Researcher: The target is a BLUF domain-containing protein from Sphingobacteriaceae: MNAHSRPFFALIFVSSVTEILSKEEVSVIVEAERKQSNSNGLSGMAIVLGGNVLRYVEGNEENVIAEFKQASRNYNITNIIKLFDGSIAHRYFENYLFMSNVHPSLSDFKSPEMKEYLEECLSIDSMPMRIIKDFIKNNT

The starting antibody Fv, with heavy (H:) and light (L:) chains each numbered sequentially, is: VH: EVQLQQSGPELVKPGASVKVSCKASGYTFDDLTIYWVKQNHGESLEWIAYIADFFDSSFYNQKFQGKATVTLDKSSSTAFMHLNSLTSEDSAVYYCARGYNGLAFWGQGTLVTVSA VL: QAVVTQESALTTSPGETVTLTCRSSTGAVTFRNFANWVQEKPDHLFSGLIGVATIRLPGVPARFSGSLTGDKAVLTITGAQTEDEAIYFCALRLKSQWVFGGGTKLTVL

Predicted structure:
């Protein structure tokens, strides 16, 4: 019997920012989102490249779906498009991670260790990892 | 079908340098990640480094920092490993491997012999 | 200094199921260690079998499977064949360093 563990769920959506936020404002949002993710047992990343945002959320299905519904009511972003939702074999991340070329000092991937980890994750031939990779390529 | 073709065997003197090449072919994806591995006297394996074109980055085993330098020529899909200041302890077979969900595809190996 | 530990040798027979294990000196092996299984056949012929603990790599027969069990990575060969006689290496990513185990020599009699 190989069905003893519940599969994890992942969701990807993209959006546009409604305005360019200051480093201070983004820092507050990132910390709030990090706290919310930890409280809900969620992990993943937010990637801000110019005016384009990708969110990857993984964890318990109910909480992942609730996170997406919360984001779709957010007045700071617009043009929300879901690119993926589905079961995944395991979580790819332990934490909520942030990457940005608008405020690069806030990026979690300035660390060589975290950059290497992201590269290993993105090398996995799976739909969600391919979508994240393509977003990064197309916006840099 | 993915193939990795490595450069031929090297016989060199102590203190010399060698550059091993690894050409990837039969592959149409734009990502290239190459791992370099040393096989000591037909037995144990040691990871040396890897190089990836996605972030234009390379990462090294701390033991090989200063000894090995890896580079990637994206236009020819060829990775290179340069070993400097060779000693008899560097005599080994060196492999490249192509990353695809893991160490999926391996080259045929390059024998490096350091002899006085 | 991190060490990856494997059985040095195992013997099996054609048709039997055999299990190879891979342990880390730094703690339990998880999917974040990206466990790899690599086969070395005679003539230094290397091929990847498993990546990310469970993903069967291209061209690998279905009798090979990978899992995480009891804090270790496990390679299972279900219905071993004579051509499976080889050395099997495990590799783990431990704190940004890839570490190979010593290899398991599998004999199929």
């Amino acid at each position: 019997m190989n069905a003893h563990s519940r599969p994890f769920f992942a969701l990807i959506f993209v959006s546009s920012v409604t305005e360019i936020l200051s480093k201070e404002e983004v820092s507050v949002i990132v910390e709030a989102e990090r706290k919310q993710s930890n409280s809900n047992g969620l992990s993943g990343m937010a990637i801000v490249l110019g005016g384009n945002v990708l969110r990857y959320v993984e964890g318990n299905e109910e909480n992942v779906i609730a996170e997406f519904k919360q984001a779709s009511r957010n007045y700071n972003i617009t043009n929300i498009i879901k690119l993926f939702d589905g079961s995944i074999a395991h979580r790819y991340f332990e934490n909520y991670l942030f990457m940005s070329n608008v405020h690069p000092s806030l990026s979690d991937f300035k660390s060589p260790e975290m950059k290497e980890y992201l590269e290993e994750c993105l090398s996995i031939d799976s739909m969600p990892m391919r979508i994240i990779k393509d977003f990064i390529k197309n916006n840099t | 079908e993915v193939q990795l073709q490595q450069s031929g065997p090297e016989l060199v003197k102590p203190g010399a340098s060698v550059k091993v090449s690894c050409k990837a072919s039969g592959y149409t994806f734009d990502d290239l990640t190459i791992y370099w591995v040393k096989q000591n006297h037909g037995e144990s394996l040691e990871w040396i480094a890897y190089i990836a074109d996605f972030f234009d980055s390379s990462f090294y085993n701390q033991k090989f920092q200063g000894k090995a330098t890896v580079t990637l020529d994206k236009s020819s899909s060829t990775a290179f490993m340069h070993l400097n200041s060779l000693t008899s302890e560097d005599s080994a077979v060196y492999y490249c491997a192509r990353g695809y969900n893991g160490l999926a595809f391996w080259g045929q190996g390059t024998l490096v012999t350091v002899s006085a | 200094q991190a060490v990856v530990t494997q059985e040095s040798a195992l013997t099996t027979s054609p048709g039997e199921t055999v299990t190879l294990t891979c342990r880390s000196s730094t703690g339990a092996v998880t999917f974040r260690n990206f466990a790899n299984w690599v086969q070395e056949k005679p003539d230094h012929l290397f091929s990847g079998l498993i990546g990310v603990a469970t993903i069967r790599l291209p061209g690998v027969p279905a009798r090979f499977s990978g899992s995480l069990t009891g804090d270790k990575a496990v390679l299972t060969i279900t219905g071993a064949q004579t051509e499976d006689e080889a050395i099997y290496f495990c590799a783990l990513r431990l704190k940004s360093q890839w570490v190979f185990g010593g290899g398991t020599k599998l004999t199929v009699l």

Modeller: All structures and binding outcomes here are computed, with no experiment behind them.

Researcher: Is H:Asn101Pro neutral for predicted binding?

Modeller: No, it's predicted to be highly detrimental. In CDR-H3, H:Asn101 rests against target Asp125 and hydrogen-bonds to its backbone. Proline cannot donate a hydrogen bond and constrains the loop, which may explain why no reliable bound arrangement emerges. The start remains the running best.

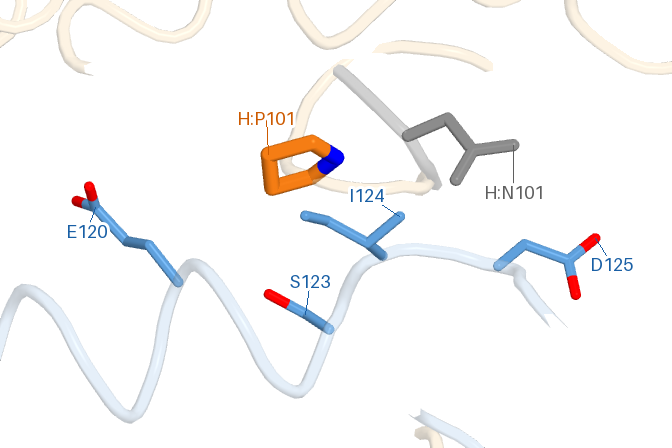
H:Asn101Pro near target Ser123, Ile124 and Asp125, with the old side chain gray, the new one orange and target residues blue. These views use one predicted model apiece and draw its polar contacts as dashes; the discussion ignores those that don't recur across predictions.

Researcher: Do H:Phe54Leu and L:Arg93Trp reduce the modelled hold on the target?

Modeller: Yes, the modelled hold drops sharply, so neither is kept. H:Phe54 lies against target Leu122, Lys133, Ile136 and Lys137, while L:Arg93 forms a salt bridge with target Glu116. The variant cannot be placed with confidence. Lost packing or lost charge pairing could be responsible.

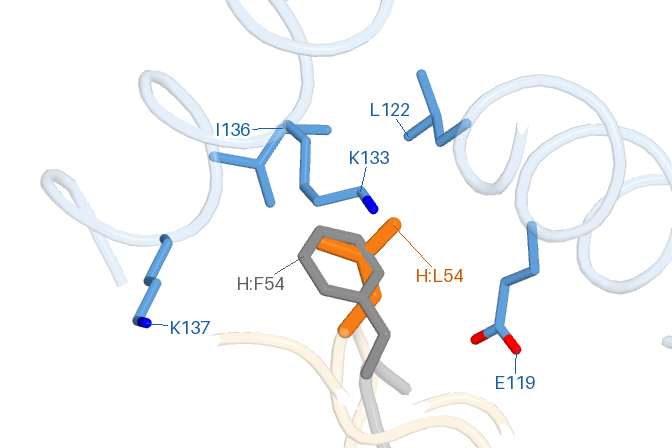
H:Phe54Leu beside target Leu122, Lys133, Ile136 and Lys137.

Researcher: Any binding benefit from H:Ala52Ile with L:Lys95Leu?

Modeller: None. The pair is a large predicted liability and is discarded. H:Ala52 just grazes target Glu119, and L:Lys95 has no consistent partner. Isoleucine might crowd the glutamate, but with no dependable complex for this variant, the contacts don't settle the cause.

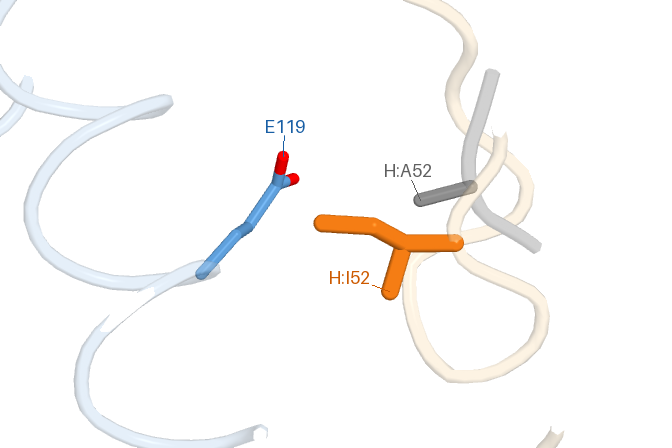
H:Ala52Ile beside target Glu119.

Researcher: True or false: H:Tyr100Arg with L:Ser96Gly would boost predicted affinity.

Modeller: False; predicted affinity falls steeply, and the start stays. H:Tyr100 hydrogen-bonds to target Asp125, and L:Ser96 to target Glu116. Removing both hydroxyls may be why the binding position becomes uncertain, even though arginine could in principle pair with aspartate.

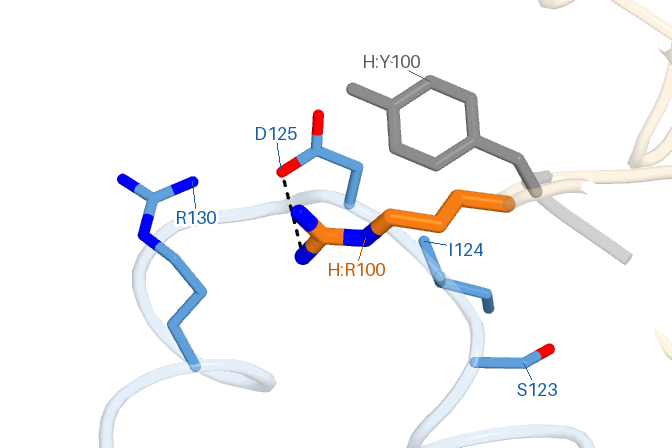
H:Tyr100Arg near target Ile124, Asp125 and Arg130.

Researcher: Would H:Asp31Tyr strengthen the grip?

Modeller: Yes, it strengthens predicted binding and becomes the running best. This CDR-H1 position trades salt bridges with target Lys133 and Lys137 for packing against Lys133. H:Asp30 and H:Phe54 also lose their interactions with Lys137. A ring against lysine's hydrocarbon stem may be worth more here than charge pairs, which must compete with water.

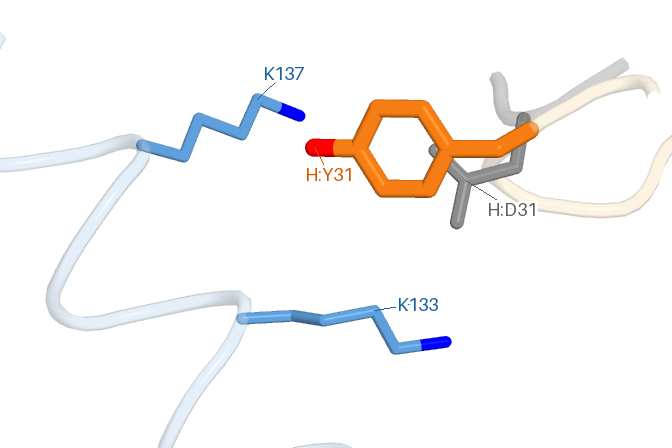
H:Asp31Tyr with target Lys133 and Lys137.

Researcher: How would you describe the impact of H:Phe59His with L:Arg32Val?

Modeller: Positive, according to the prediction, and both carry forward. H:Phe59 packs against target Pro112 and Glu116, whereas histidine hydrogen-bonds to Glu116 and Glu119. In CDR-L1, L:Val32 still touches target Glu94 and Tyr117 but gives up the Glu94 salt bridge. Elsewhere, H:Phe29 and H:Asn101 gain contact with target Ser123. The new interactions may outweigh the losses, though this variant cannot separate the mutations.

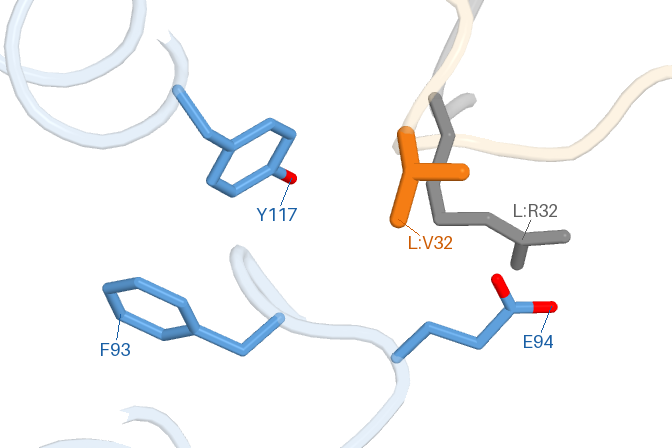
L:Arg32Val near target Phe93, Glu94 and Tyr117.

Researcher: Is the reversal, L:Val32Arg, neutral by itself?

Modeller: No, it's predicted to be very detrimental, so valine stays. Its packing against target Glu94 and Tyr117 gives way to a complex too uncertain to interpret. Arginine is tolerated alongside H:Phe59 but fares badly alongside H:His59, suggesting that these positions depend on each other. The contacts don't show how.

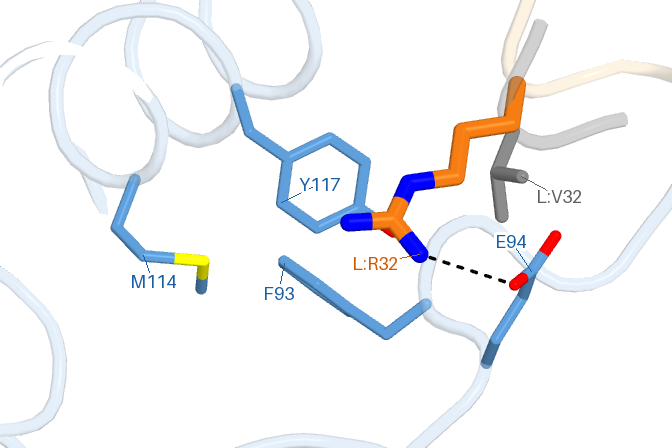
L:Val32Arg near target Glu94, Met114 and Tyr117.

Researcher: Do H:Phe29Thr, H:Asp30Gln and L:Phe34Leu loosen the hold?

Modeller: Yes, the predicted hold is reduced, and all are dropped. H:Thr29 loses the ring's contacts with target Ser123 and Asp125. H:Gln30 only brushes target Lys133, where aspartate bridges Lys133 and Lys137 in the running best. L:Leu34 keeps target Tyr117 but loses Glu120 and Cys121. Each mutation thins the interface, so any could contribute.

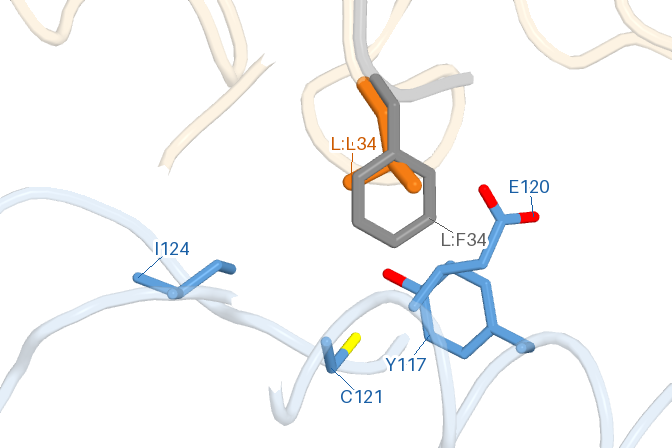
L:Phe34Leu beside target Tyr117, Glu120 and Cys121.

Researcher: Any benefit from H:Thr33Ile with H:Phe54Leu?

Modeller: Yes, a predicted benefit, making this the running best. H:Thr33 has no stable contact, while isoleucine lightly meets target Glu119, Glu120 and Ser123. H:Leu54 retains target Ile136 and Lys137 but leaves Leu122 and Lys133. H:Asp30 and H:Tyr50 gain hydrogen bonds to target Lys137 and Glu116 respectively, so the loops may sit better. Leucine is evidently tolerable here, pointing to L:Arg93Trp or the different background for the earlier setback.

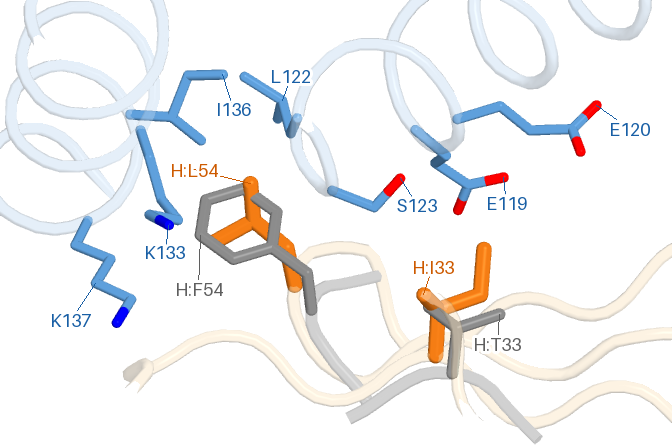
H:Phe54Leu and H:Thr33Ile with target Glu119, Glu120, Ser123, Ile136 and Lys137.

Researcher: True or false: H:Ser57Thr with L:Val52Arg would raise computed affinity.

Modeller: False; computed affinity goes far down, and neither stays. H:Thr57 preserves the hydrogen bond to target Glu119 and adds contact with Lys115. In CDR-L2, L:Arg52 exchanges packing against target Ile124 for a hydrogen bond to the Tyr92 backbone. A long, charged side chain may suit that nonpolar spot poorly, although H:Phe29 and H:Tyr31 also lose some packing.

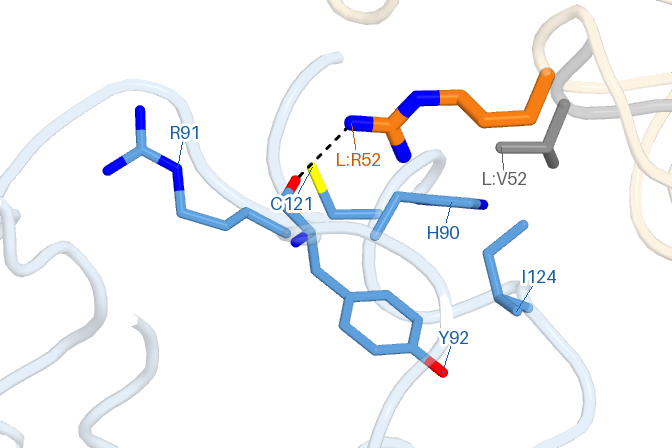
L:Val52Arg near target Tyr92 and Ile124.

Researcher: Would H:Asp30Ser with H:Ile33Asp tighten the grip?

Modeller: No, the expected grip weakens greatly, leaving the running best unchanged. No convincing complex is predicted. Serine removes the charge that pairs with target Lys133 and Lys137, while H:Asp33 would bring a negative charge near target Glu119 and Glu120. Lost attraction and added repulsion are both plausible.

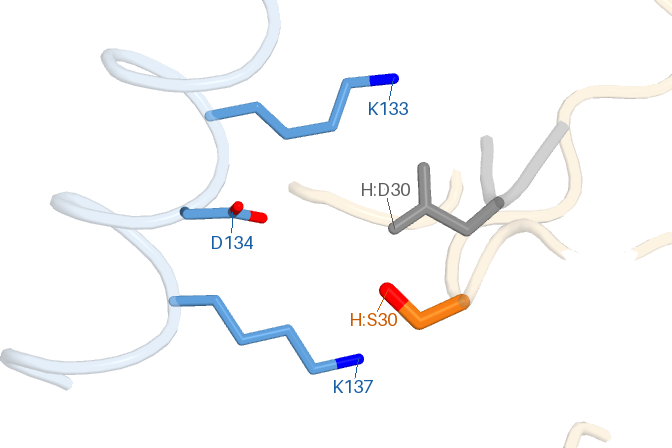
H:Asp30Ser near target Lys133, Asp134 and Lys137.

Researcher: What is the impact of H:Tyr31Trp with L:Val32Leu?

Modeller: Negative, by the prediction, so both are set aside. In the running best, H:Tyr31 hydrogen-bonds to the backbone of target Glu119 and nestles against Leu122, Ser123 and Lys133. Tryptophan instead lies against target Lys137. L:Leu32 keeps target Glu94 but swaps Tyr117 for Phe93. The larger side chains seem to fit their original sites less well.

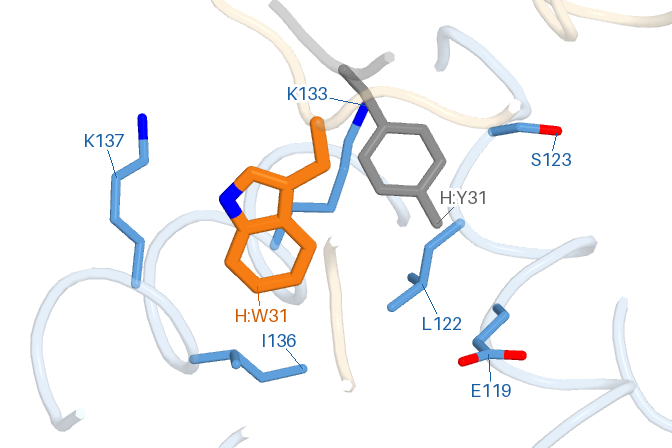
H:Tyr31Trp with target Glu119, Leu122, Lys133 and Lys137.

Researcher: Is H:Asp30Trp with H:Tyr100Arg a neutral change?

Modeller: No, it's detrimental to predicted binding and isn't kept. H:Trp30 leans on target Lys133 but forfeits the salt bridges to it and Lys137. H:Arg100 replaces a hydrogen bond to target Asp125 with a salt bridge, while H:Tyr50 and L:Arg93 lose interactions with target Glu120. The new charge pair apparently cannot offset these losses.

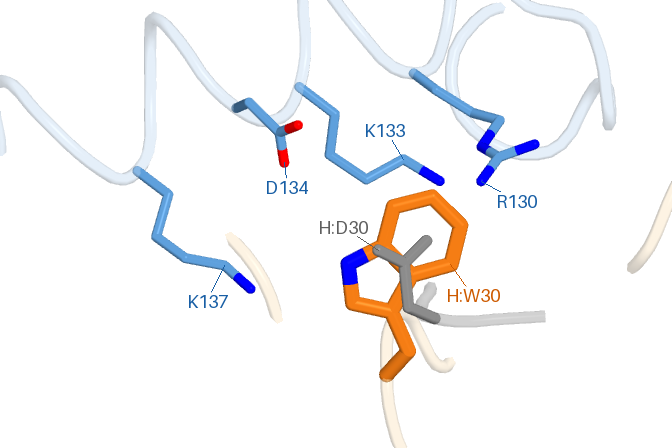
H:Asp30Trp near target Lys133, Asp134 and Lys137.

Researcher: Do H:Ser58Lys, H:His59Ile and L:Val32Arg reduce the hold?

Modeller: No, the predicted hold becomes firmer, and all are kept. H:Lys58 skims target Pro112, where serine makes no lasting contact. H:Ile59 gives up histidine's hydrogen bond to target Glu116 but packs across Pro112, Glu113 and Glu116. L:Arg32 regains the salt bridge to target Glu94 and hydrogen-bonds to the Phe93 backbone. H:Phe29 loses its packing, and H:Asp30 its bridge to target Lys137. Since L:Val32Arg alone fares badly in an earlier variant, its value probably depends on the accompanying residues.

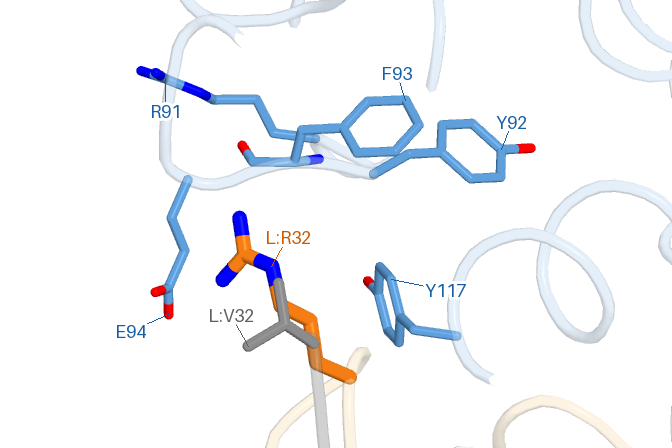
L:Val32Arg beside target Phe93, Glu94 and Tyr117.

Researcher: Which design is best overall?

Modeller: That last variant, which has a confidently modelled interface and is predicted to bind far better than the start. It carries H:Asp31Tyr, H:Thr33Ile, H:Phe54Leu, H:Ser58Lys and H:Phe59Ile, with the light chain back at its original sequence: VH: EVQLQQSGPELVKPGASVKVSCKASGYTFDYLIIYWVKQNHGESLEWIAYIADLFDSKIYNQKFQGKATVTLDKSSSTAFMHLNSLTSEDSAVYYCARGYNGLAFWGQGTLVTVSA VL: QAVVTQESALTTSPGETVTLTCRSSTGAVTFRNFANWVQEKPDHLFSGLIGVATIRLPGVPARFSGSLTGDKAVLTITGAQTEDEAIYFCALRLKSQWVFGGGTKLTVL

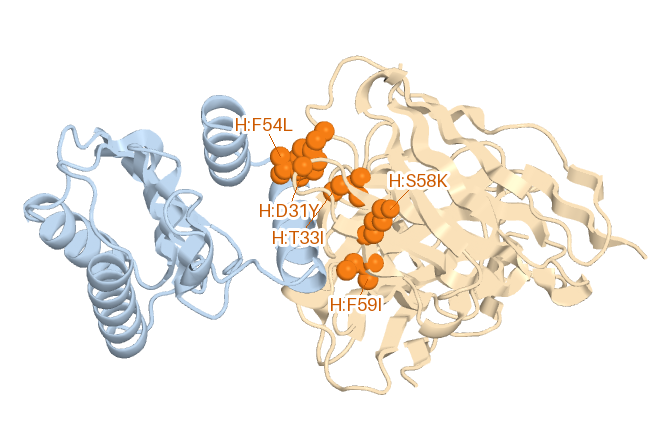
The whole final complex, with the target pale blue, the binder pale orange and side chains that differ from the start as orange spheres.

Researcher: What does this target want from a binder?

Modeller: The predictions favor hydrogen-bond donors and positive charge along its acidic helix: L:Arg93 at target Glu116, H:Tyr50 and H:Ser57 at Glu119, and H:Tyr35 and L:Trp98 at Glu120. H:Tyr100 and H:Asn101 hold target Asp125, while an acidic H:Asp30 meets target Lys133.

Around these, they favor aromatic packing from H:Tyr31, H:Phe55 and L:Phe34, with aliphatic side chains at H:33, H:54, H:59 and L:52. Of the retained mutations, only H:Asp31Tyr shows a predicted gain alone. Arginine at L:32 suits target Glu94 in some backgrounds, so it is best judged together with H:59.

They argue against proline at H:101. Less certainly, because the mutations come in combinations, they disfavor acid at H:33, extra bulk at H:31 or H:52, arginine at H:100 or L:52, and removing the charge at H:30 or L:93.